Researcher: The binder covers an acidic face of Regulator of ribonuclease activity B, made up of a sheet edge and the helix beside it.

The target sequence is: MKTQIALAQKETDSIIEELLEDGSDPDALYLIEHHISSTDFDSLEKVAVEAFKLGYEVTDPEEMEDDNNQPIICCDIISEIPLEADLINSQIAQLIELINKFNVHYDGWGTYFEDGEDEEDDFEAENTLH

The starting binder, 70 residues long, is: PPKEKRIKYYGYPAGENGGTLEITGIIKGDEMEIEIETTAPLSAIFKRRIKKALKKFEELKEKFLKKLNN

This is the structural model for those sequences.
Amino acid sequence: MKTQIALAQKETDSIIEELLEDGSDPDALYLIEHHISSTDFDSLEKVAVEAFKLGYEVTDPEEMEDDNNQPIICCDIISEIPLEADLINSQIAQLIELINKFNVHYDGWGTYFEDGEDEEDDFEAENTLH
Amino acid sequence: PPKEKRIKYYGYPAGENGGTLEITGIIKGDEMEIEIETTAPLSAIFKRRIKKALKKFEELKEKFLKKLNN
Repeated sequence: MKTQIALAQKETDSIIEELLEDGSDPDALYLIEHHISSTDFDSLEKVAVEAFKLGYEVTDPEEMEDDNNQPIICCDIISEIPLEADLINSQIAQLIELINKFNVHYDGWGTYFEDGEDEEDDFEAENTLH
Repeated sequence: PPKEKRIKYYGYPAGENGGTLEITGIIKGDEMEIEIETTAPLSAIFKRRIKKALKKFEELKEKFLKKLNN
């Protein structure tokens, strides 16, 4: 368990540093999506209920097939938080501890970043005259 | 010249002892150019994550385009 958590947390600092260097706003809130899966629907549902009680948004379970054409169910656990490594790593540890009580796998996490804005806003205040 | 709007997804797959999944969408007019970079093989689970991210990219693109078309 501790090794699994440490591996899942290994890259968070560098990921956030890269996002900040790309111009992400350090004061904004970001959707942090954690991905989980299981071959057992009841186990996945129990994890989703517990995650919801902890304050996460949880998506409806999605049925699909794995690489061996075997049934697997996927779910996403989502929060909106600042882009801070300590917060993300705390969620990773919390969720891995939760899923290890059930037959559920932690598949990783991700977030979205928008870059490249129209620069007209800086010009607008001065150029409103005829 | 105006900067092209970009949407990125940056993900950390836990099942392979690390690696990254980066997806970049570059908005060009009313279309979007997609670049995908990953350091791990594309499993069914990773393909699902890509599919969901691209659906989110489309939503974000439409939101951006509506903002421009006021």

How do they meet?

Modeller: The binder's first strand pairs with the target's backbone around Trp109 to Phe113, while its helix lies across the target's sheet near His35 and Met64. All structures and effects here are computed predictions, not measurements.

Researcher: Describe the change in predicted affinity resulting from R49A.

Modeller: Predicted affinity rises, and this becomes the current lead. In the binder's helix, Arg49 lies against target His35 and hydrogen-bonds to the backbone of target Asp107 and Trp109. Alanine gives up those bonds, but binder Ile45 now reaches target His35 and Met64, suggesting that a small residue lets the helix settle.

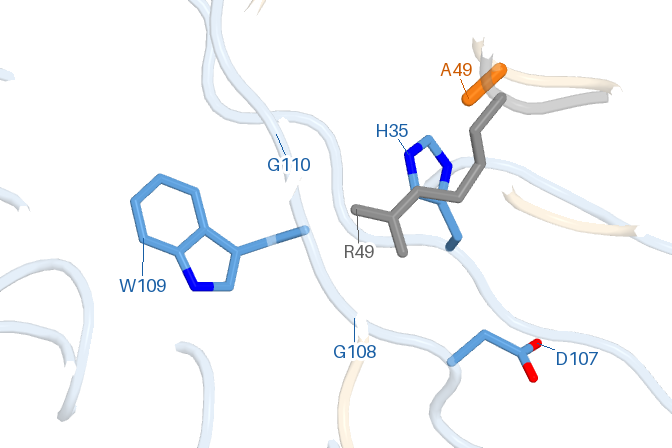
R49A near target His35 and Asp107 to Gly110, with the old side chain gray, the new one orange and target residues blue. These views use one predicted model apiece and draw its polar contacts as dashes; the text follows the consensus of the predictions, so the two can differ.

Researcher: Does A49Q sacrifice binding strength?

Modeller: Yes, predicted strength is sacrificed. Glutamine hydrogen-bonds to target His35, but binder Ile45 and Phe46 lose touch with that histidine. The longer side chain may displace more useful packing.

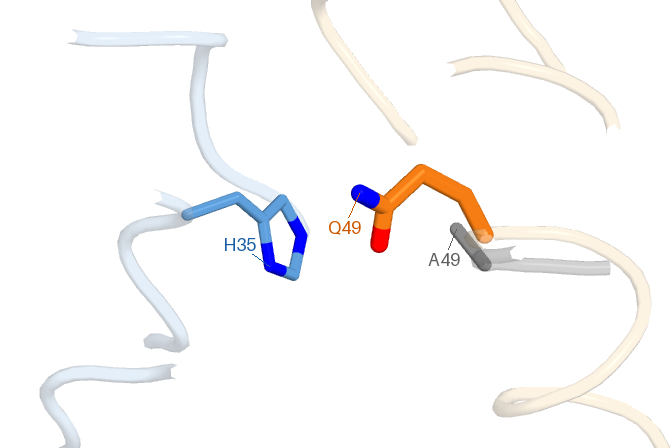
A49Q beside target His35.

Researcher: Any binding penalty from K8F?

Modeller: Yes, a predicted penalty. This first-strand position keeps its backbone bond to target Phe113 but loses its salt bridge to target Asp22. The pose shifts, and binder Tyr12 leaves target Ile15, so the ring may be hard to accommodate.

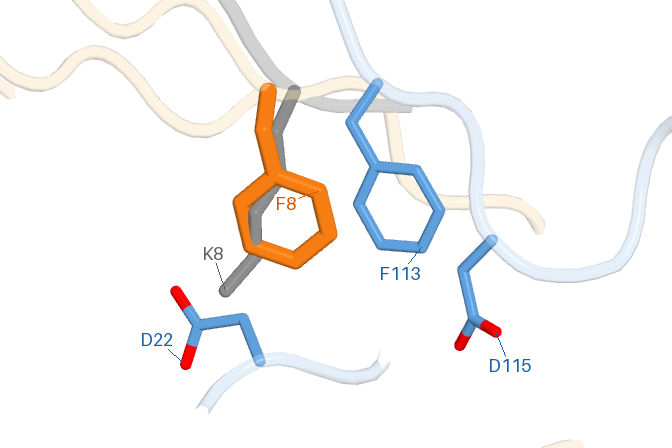
K8F with target Asp22, Phe113 and Asp115.

Researcher: What happens to predicted affinity with E16S?

Modeller: It falls sharply. Glu16, in a binder loop, only grazes target Leu7, and serine makes no lasting contact. So small a difference in contacts doesn't explain the drop.

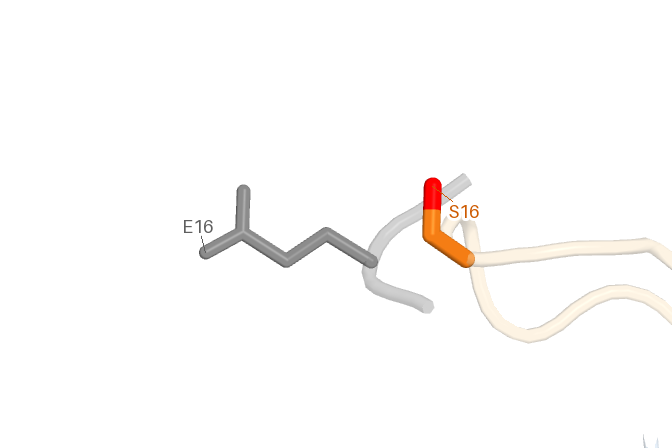
E16S, with the old binder laid onto the new pose and no target residue close enough to draw.

Researcher: Does Y12R/E22K/L60E give up binding strength?

Modeller: No, predicted strength improves, and all three changes join the current lead. On the first strand, Arg12 keeps tyrosine's backbone pairing with target Trp109, trades contact with target Ile15 for Glu11, and hydrogen-bonds to the backbone of target Leu7. On the second strand, Lys22 replaces a likely repulsion with salt bridges to target Glu18 and Asp22. Binder Glu60, in the helix, sits near the like-charged target Glu114. Positive charge plausibly suits the target's acidic helix, though this mutant can't apportion credit.

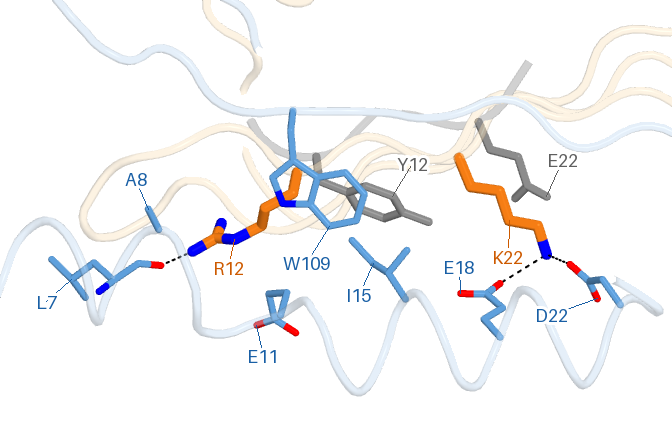
Y12R and E22K with target Leu7, Glu11, Ile15, Glu18, Asp22 and Trp109.

Researcher: Is there a penalty for A49Q on this new background?

Modeller: Yes, the prediction is weaker. Where alanine has no lasting contact, glutamine hydrogen-bonds to target His35 and Tyr112. However, binder Tyr9 loses target Thr111, and binder Ala14 loses target Tyr106. Again, added bonds seem to come at the neighbours' expense.

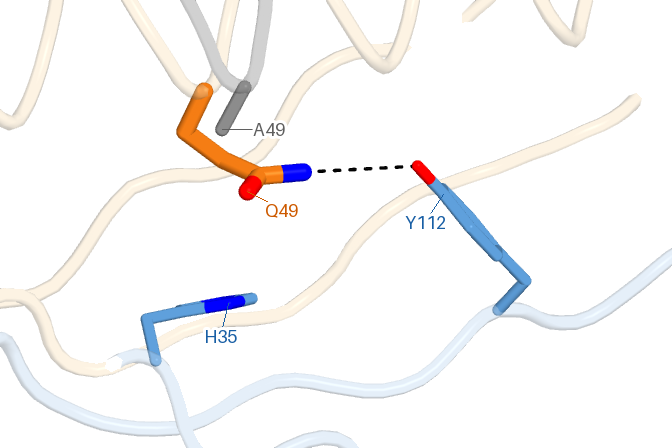
A49Q with target His35 and Tyr112.

Researcher: Describe the effect of K8S/Y10L/F57E on predicted affinity.

Modeller: It falls. Binder Ser8 and Leu10 keep the strand's backbone bonds, but both lose their links to target Asp22, and Leu10 also misses target Glu18. In the binder's helix, Glu57 abandons the contact phenylalanine makes with target Tyr112. Any of these could contribute.

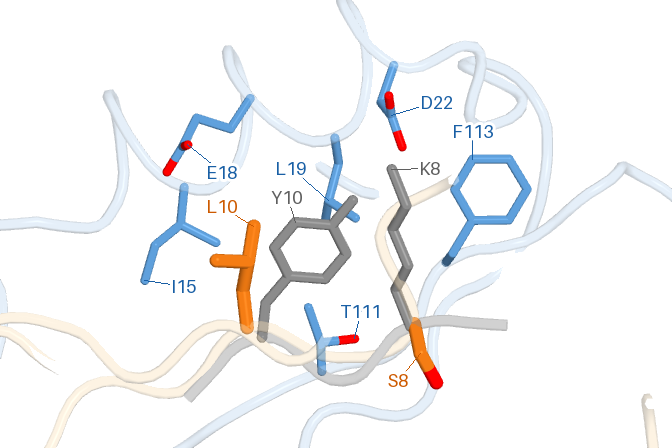
Y10L and K8S with target Ile15, Glu18, Leu19, Asp22, Thr111 and Phe113.

Researcher: Does E33T sacrifice any strength?

Modeller: No, predicted strength is about the same, and the current lead stays. Neither side chain at this position on the binder's third strand makes lasting contact with the target.

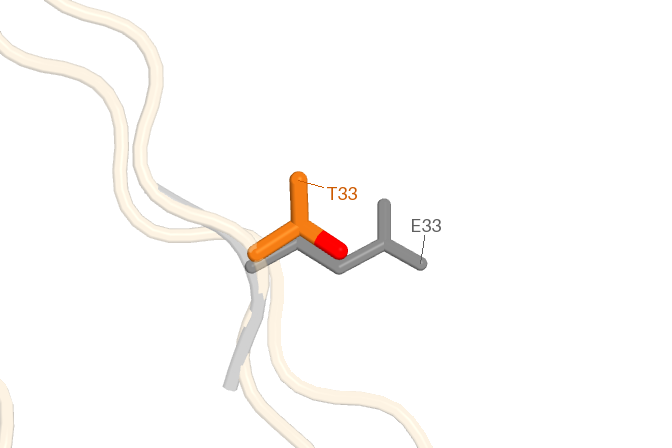
E33T, with no target residue close enough to draw.

Researcher: Any binding penalty from K47R?

Modeller: None predicted, and no real bonus either, so it isn't kept. Arginine reaches from the binder's helix to form a salt bridge with target Asp67, which lysine doesn't. An exposed pair on a target loop may gain little over contact with water.

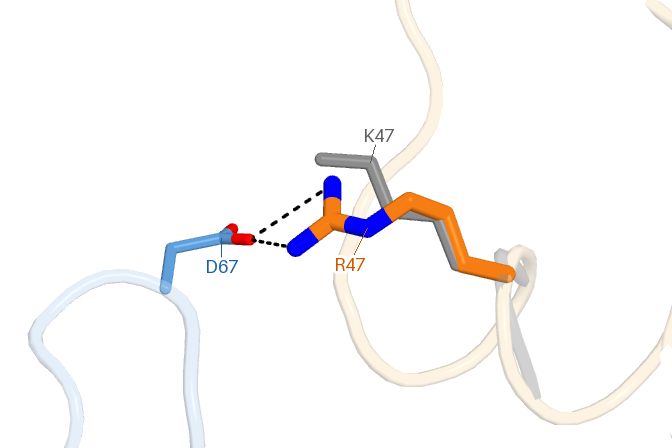
K47R beside target Asp67.

Researcher: How does predicted affinity respond to E16W?

Modeller: It drops steeply. Tryptophan loses glutamate's light touch on target Leu7, while binder Thr20 and Lys22 lose packing against target Glu11 and Glu18. Since small and large replacements both fare badly, glutamate may support the binder loop's shape, but the contacts don't establish that.

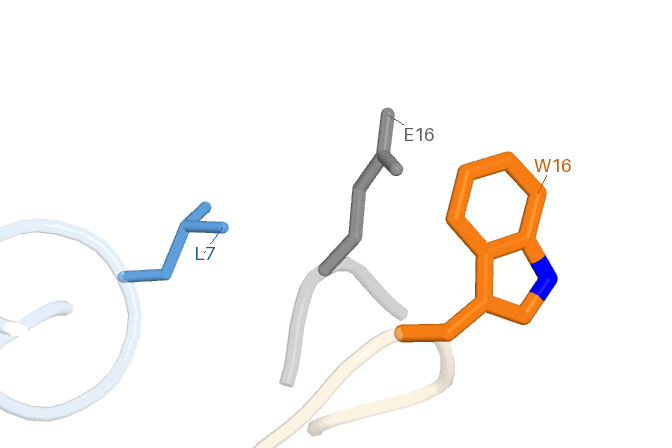
E16W near target Leu7.

Researcher: Does K8G cost binding strength?

Modeller: No, predicted strength improves, and Gly8 is carried into the current lead. The salt bridge to target Asp22 goes, while the backbone bond to target Phe113 stays. Binder Arg6 and Tyr10 now rest against Phe113, and binder Phe46 reaches target Trp109. Removing the side chain may let the neighbours close in, which would fit the poorer results with phenylalanine and the serine-containing mutant.

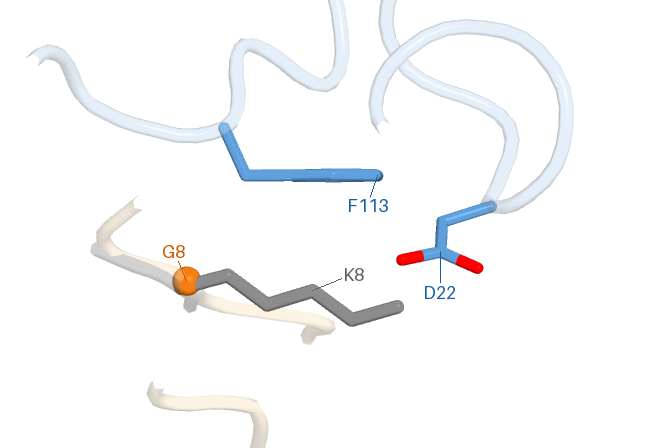
K8G with target Asp22 and Phe113.

Researcher: Any penalty from R12F/A14R/E60N?

Modeller: Yes, a large predicted one. Binder Phe12 loses arginine's hydrogen bond to target Leu7. In the following loop, Arg14 loses alanine's backbone bond to target Asp107 and its contact with target Tyr106. Binder Asn60 escapes a nearby like charge, target Asp118, and hydrogen-bonds to target Glu114. The losses around the strand's end probably outweigh that, though no change is isolated.

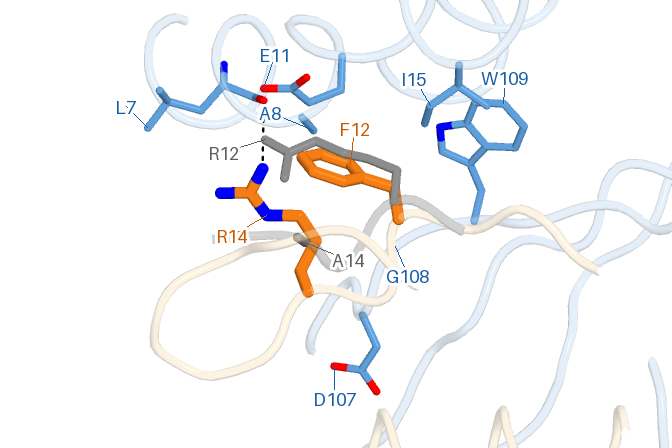
R12F and A14R with target Leu7, Ala8, Glu11, Ile15 and Asp107 to Trp109.

Researcher: Describe what Y9S does to predicted affinity.

Modeller: It falls a long way. On the binder's first strand, Tyr9 spans target Gly110, Thr111 and Tyr112 and hydrogen-bonds to target His35. Serine retains only Tyr112, and binder Ile45 also loses target His35 and Met64. The ring seems to fill space that supports both strand and helix.

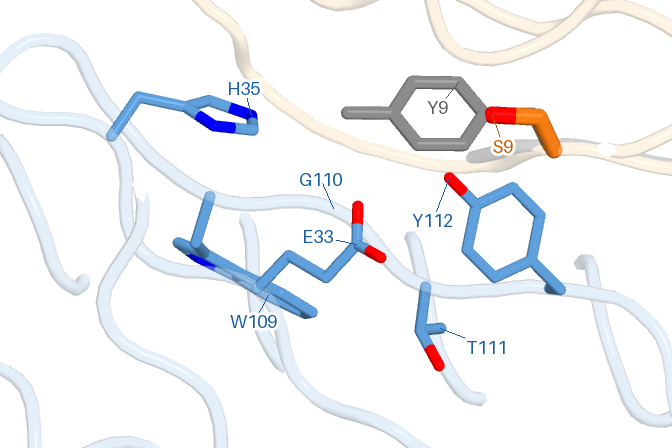
Y9S with target Glu33, His35 and Trp109 to Tyr112.

Researcher: Does G11F/S43H/K52Y sacrifice binding strength?

Modeller: Yes, a great deal, by prediction. Binder Phe11 adds a ring to the first strand, against target His35, Gly108 and Trp109, but binder Ala14 loses packing with target Asp107. Binder His43, like serine, only skims target Asp67. In the helix, Tyr52 swaps a salt bridge to target Asp76 for contact with target Met64. Crowding or the lost charge pair could be responsible.

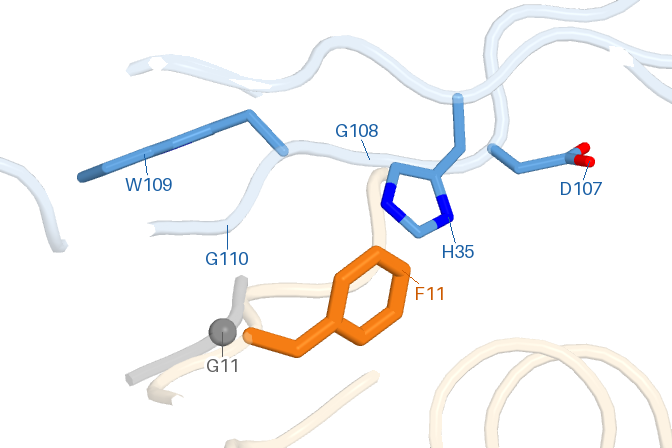
G11F with target His35 and Asp107 to Gly110.

Researcher: Is there a binding penalty from Y10N?

Modeller: Yes, a heavy one is predicted. Binder Tyr10 lies against target Glu18, Leu19 and Phe113 and hydrogen-bonds to target Asp22. Asparagine keeps the backbone bond to target Thr111 and touches target Ile15 and Leu19, but loses the rest. Like leucine, it appears too short to reach Asp22.

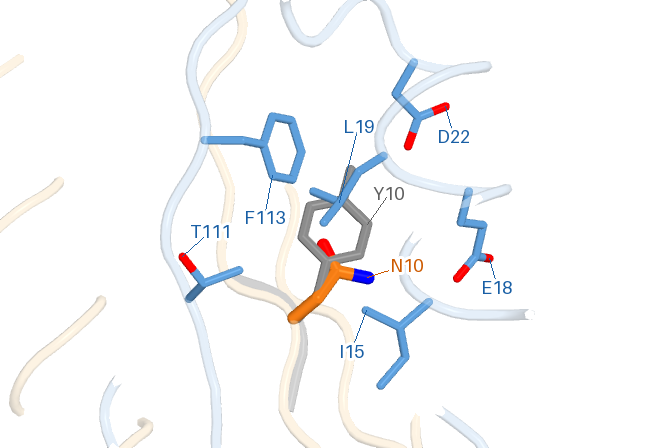
Y10N with target Ile15, Glu18, Leu19, Asp22, Thr111 and Phe113.

Researcher: Where does F46I take predicted affinity?

Modeller: Down. From the binder's helix, Phe46 covers target His35, Gly108 and Trp109. Isoleucine holds none of these, and binder Ile45 loses His35 too. Hydrophobicity alone seems insufficient without the ring's reach and flat shape.

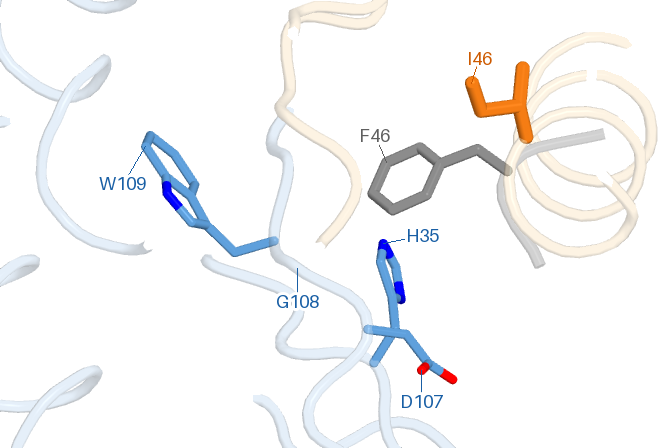
F46I with target His35 and Asp107 to Trp109.

Researcher: Does E16F/A44Y/K67H give up strength?

Modeller: Yes, predicted binding weakens. At the start of the binder's helix, Tyr44 keeps alanine's contacts, adds a hydrogen bond to target Ser37 and reaches target Met64 and Ile72. Binder Phe16 still just brushes target Leu7, and binder His67 loses lysine's faint contact with target Asp118 and Glu119. Replacing Glu16 is a plausible cause, given the earlier mutants, so tyrosine's own worth remains unknown.

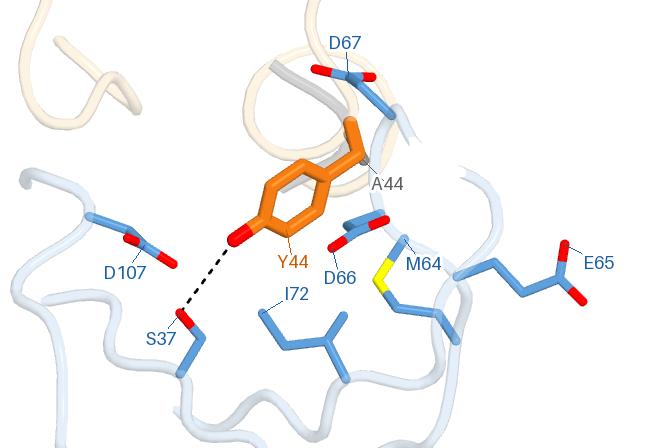
A44Y with target Ser37, Met64 to Asp67, Ile72 and Asp107.

Researcher: Any binding penalty from R12Y?

Modeller: Yes, a large predicted penalty for restoring the starting residue. Tyrosine keeps the bonds to target Leu7 and Trp109 and the contact with target Glu11, so the local contacts explain little. Arginine's positive charge near Glu11 may be what matters, which would also fit the mutant containing Phe12.

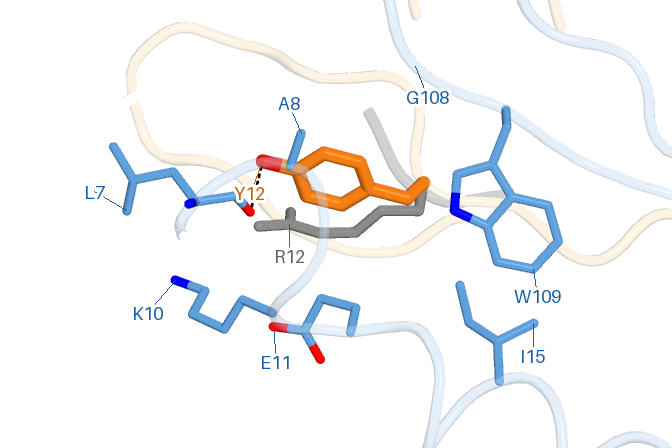
R12Y with target Leu7, Ala8, Lys10, Glu11, Ile15, Gly108 and Trp109.

Researcher: Describe the change in predicted affinity from Y9F/G11F/K22H.

Modeller: It falls. Binder Phe9 keeps tyrosine's packing but cannot hydrogen-bond to target His35. Binder Phe11 presses against that histidine, while binder Ile45 loses it. Binder His22 gives up the salt bridges to target Glu18 and Asp22. Each is a plausible cost, and their shares can't be separated.

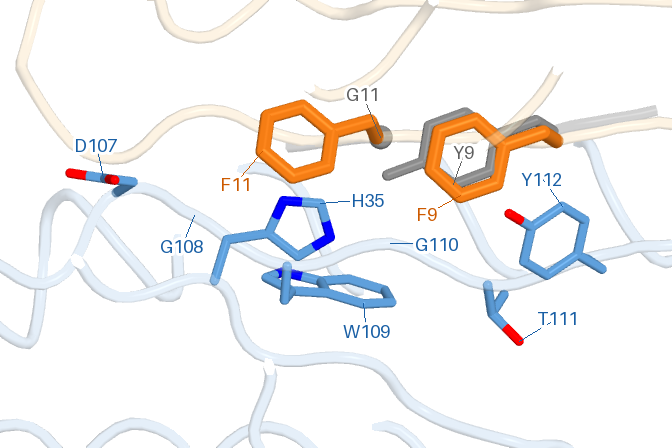
Y9F and G11F with target His35 and Asp107 to Tyr112.

Researcher: Which design comes out best overall?

Modeller: The one carrying K8G/Y12R/E22K/R49A/L60E. It is predicted to bind far better than the start, with a confidently modelled interface.

Its sequence is: PPKEKRIGYYGRPAGENGGTLKITGIIKGDEMEIEIETTAPLSAIFKRAIKKALKKFEEEKEKFLKKLNN

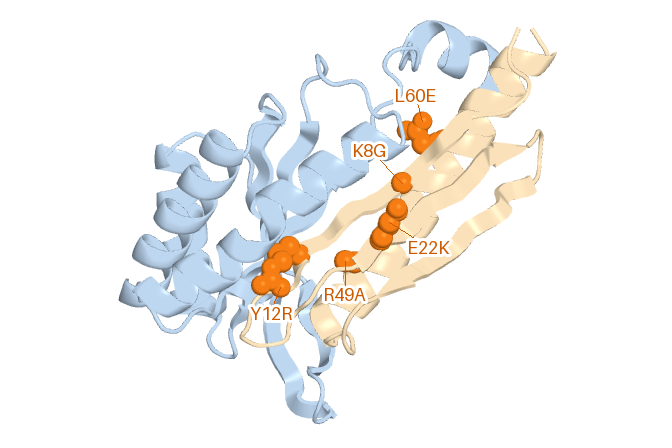
The whole final complex, with the target pale blue, the binder pale orange and side chains that differ from the start as orange spheres.

Researcher: What does this target want from a binder?

Modeller: The predictions favor a strand paired with the target's sheet edge, through backbone bonds from binder positions 8, 10, 12 and 14 to target Phe113, Thr111, Trp109 and Asp107. They favor tyrosines at binder positions 9 and 10, offering both a ring and a hydroxyl, and an aromatic ring at 46 over target His35 and Trp109, alongside binder Ile45.

Facing the target's acidic helix, they favor arginine at binder position 12 and probably lysine at 22, though that lysine is never changed alone. Binder Arg48 and Lys52 pair with target Glu62 and Asp76, and binder Phe57 meets target Tyr112, but their individual worth is untested, as is that of binder Glu60.

The predictions also favor leaving room, with glycine at binder position 8, alanine at 49 and, less certainly, glycine at 11 and alanine at 14. They argue against replacing binder Glu16, for reasons that remain unclear, against trimming the central aromatic rings, and against adding a hydrogen bond that displaces neighbouring packing.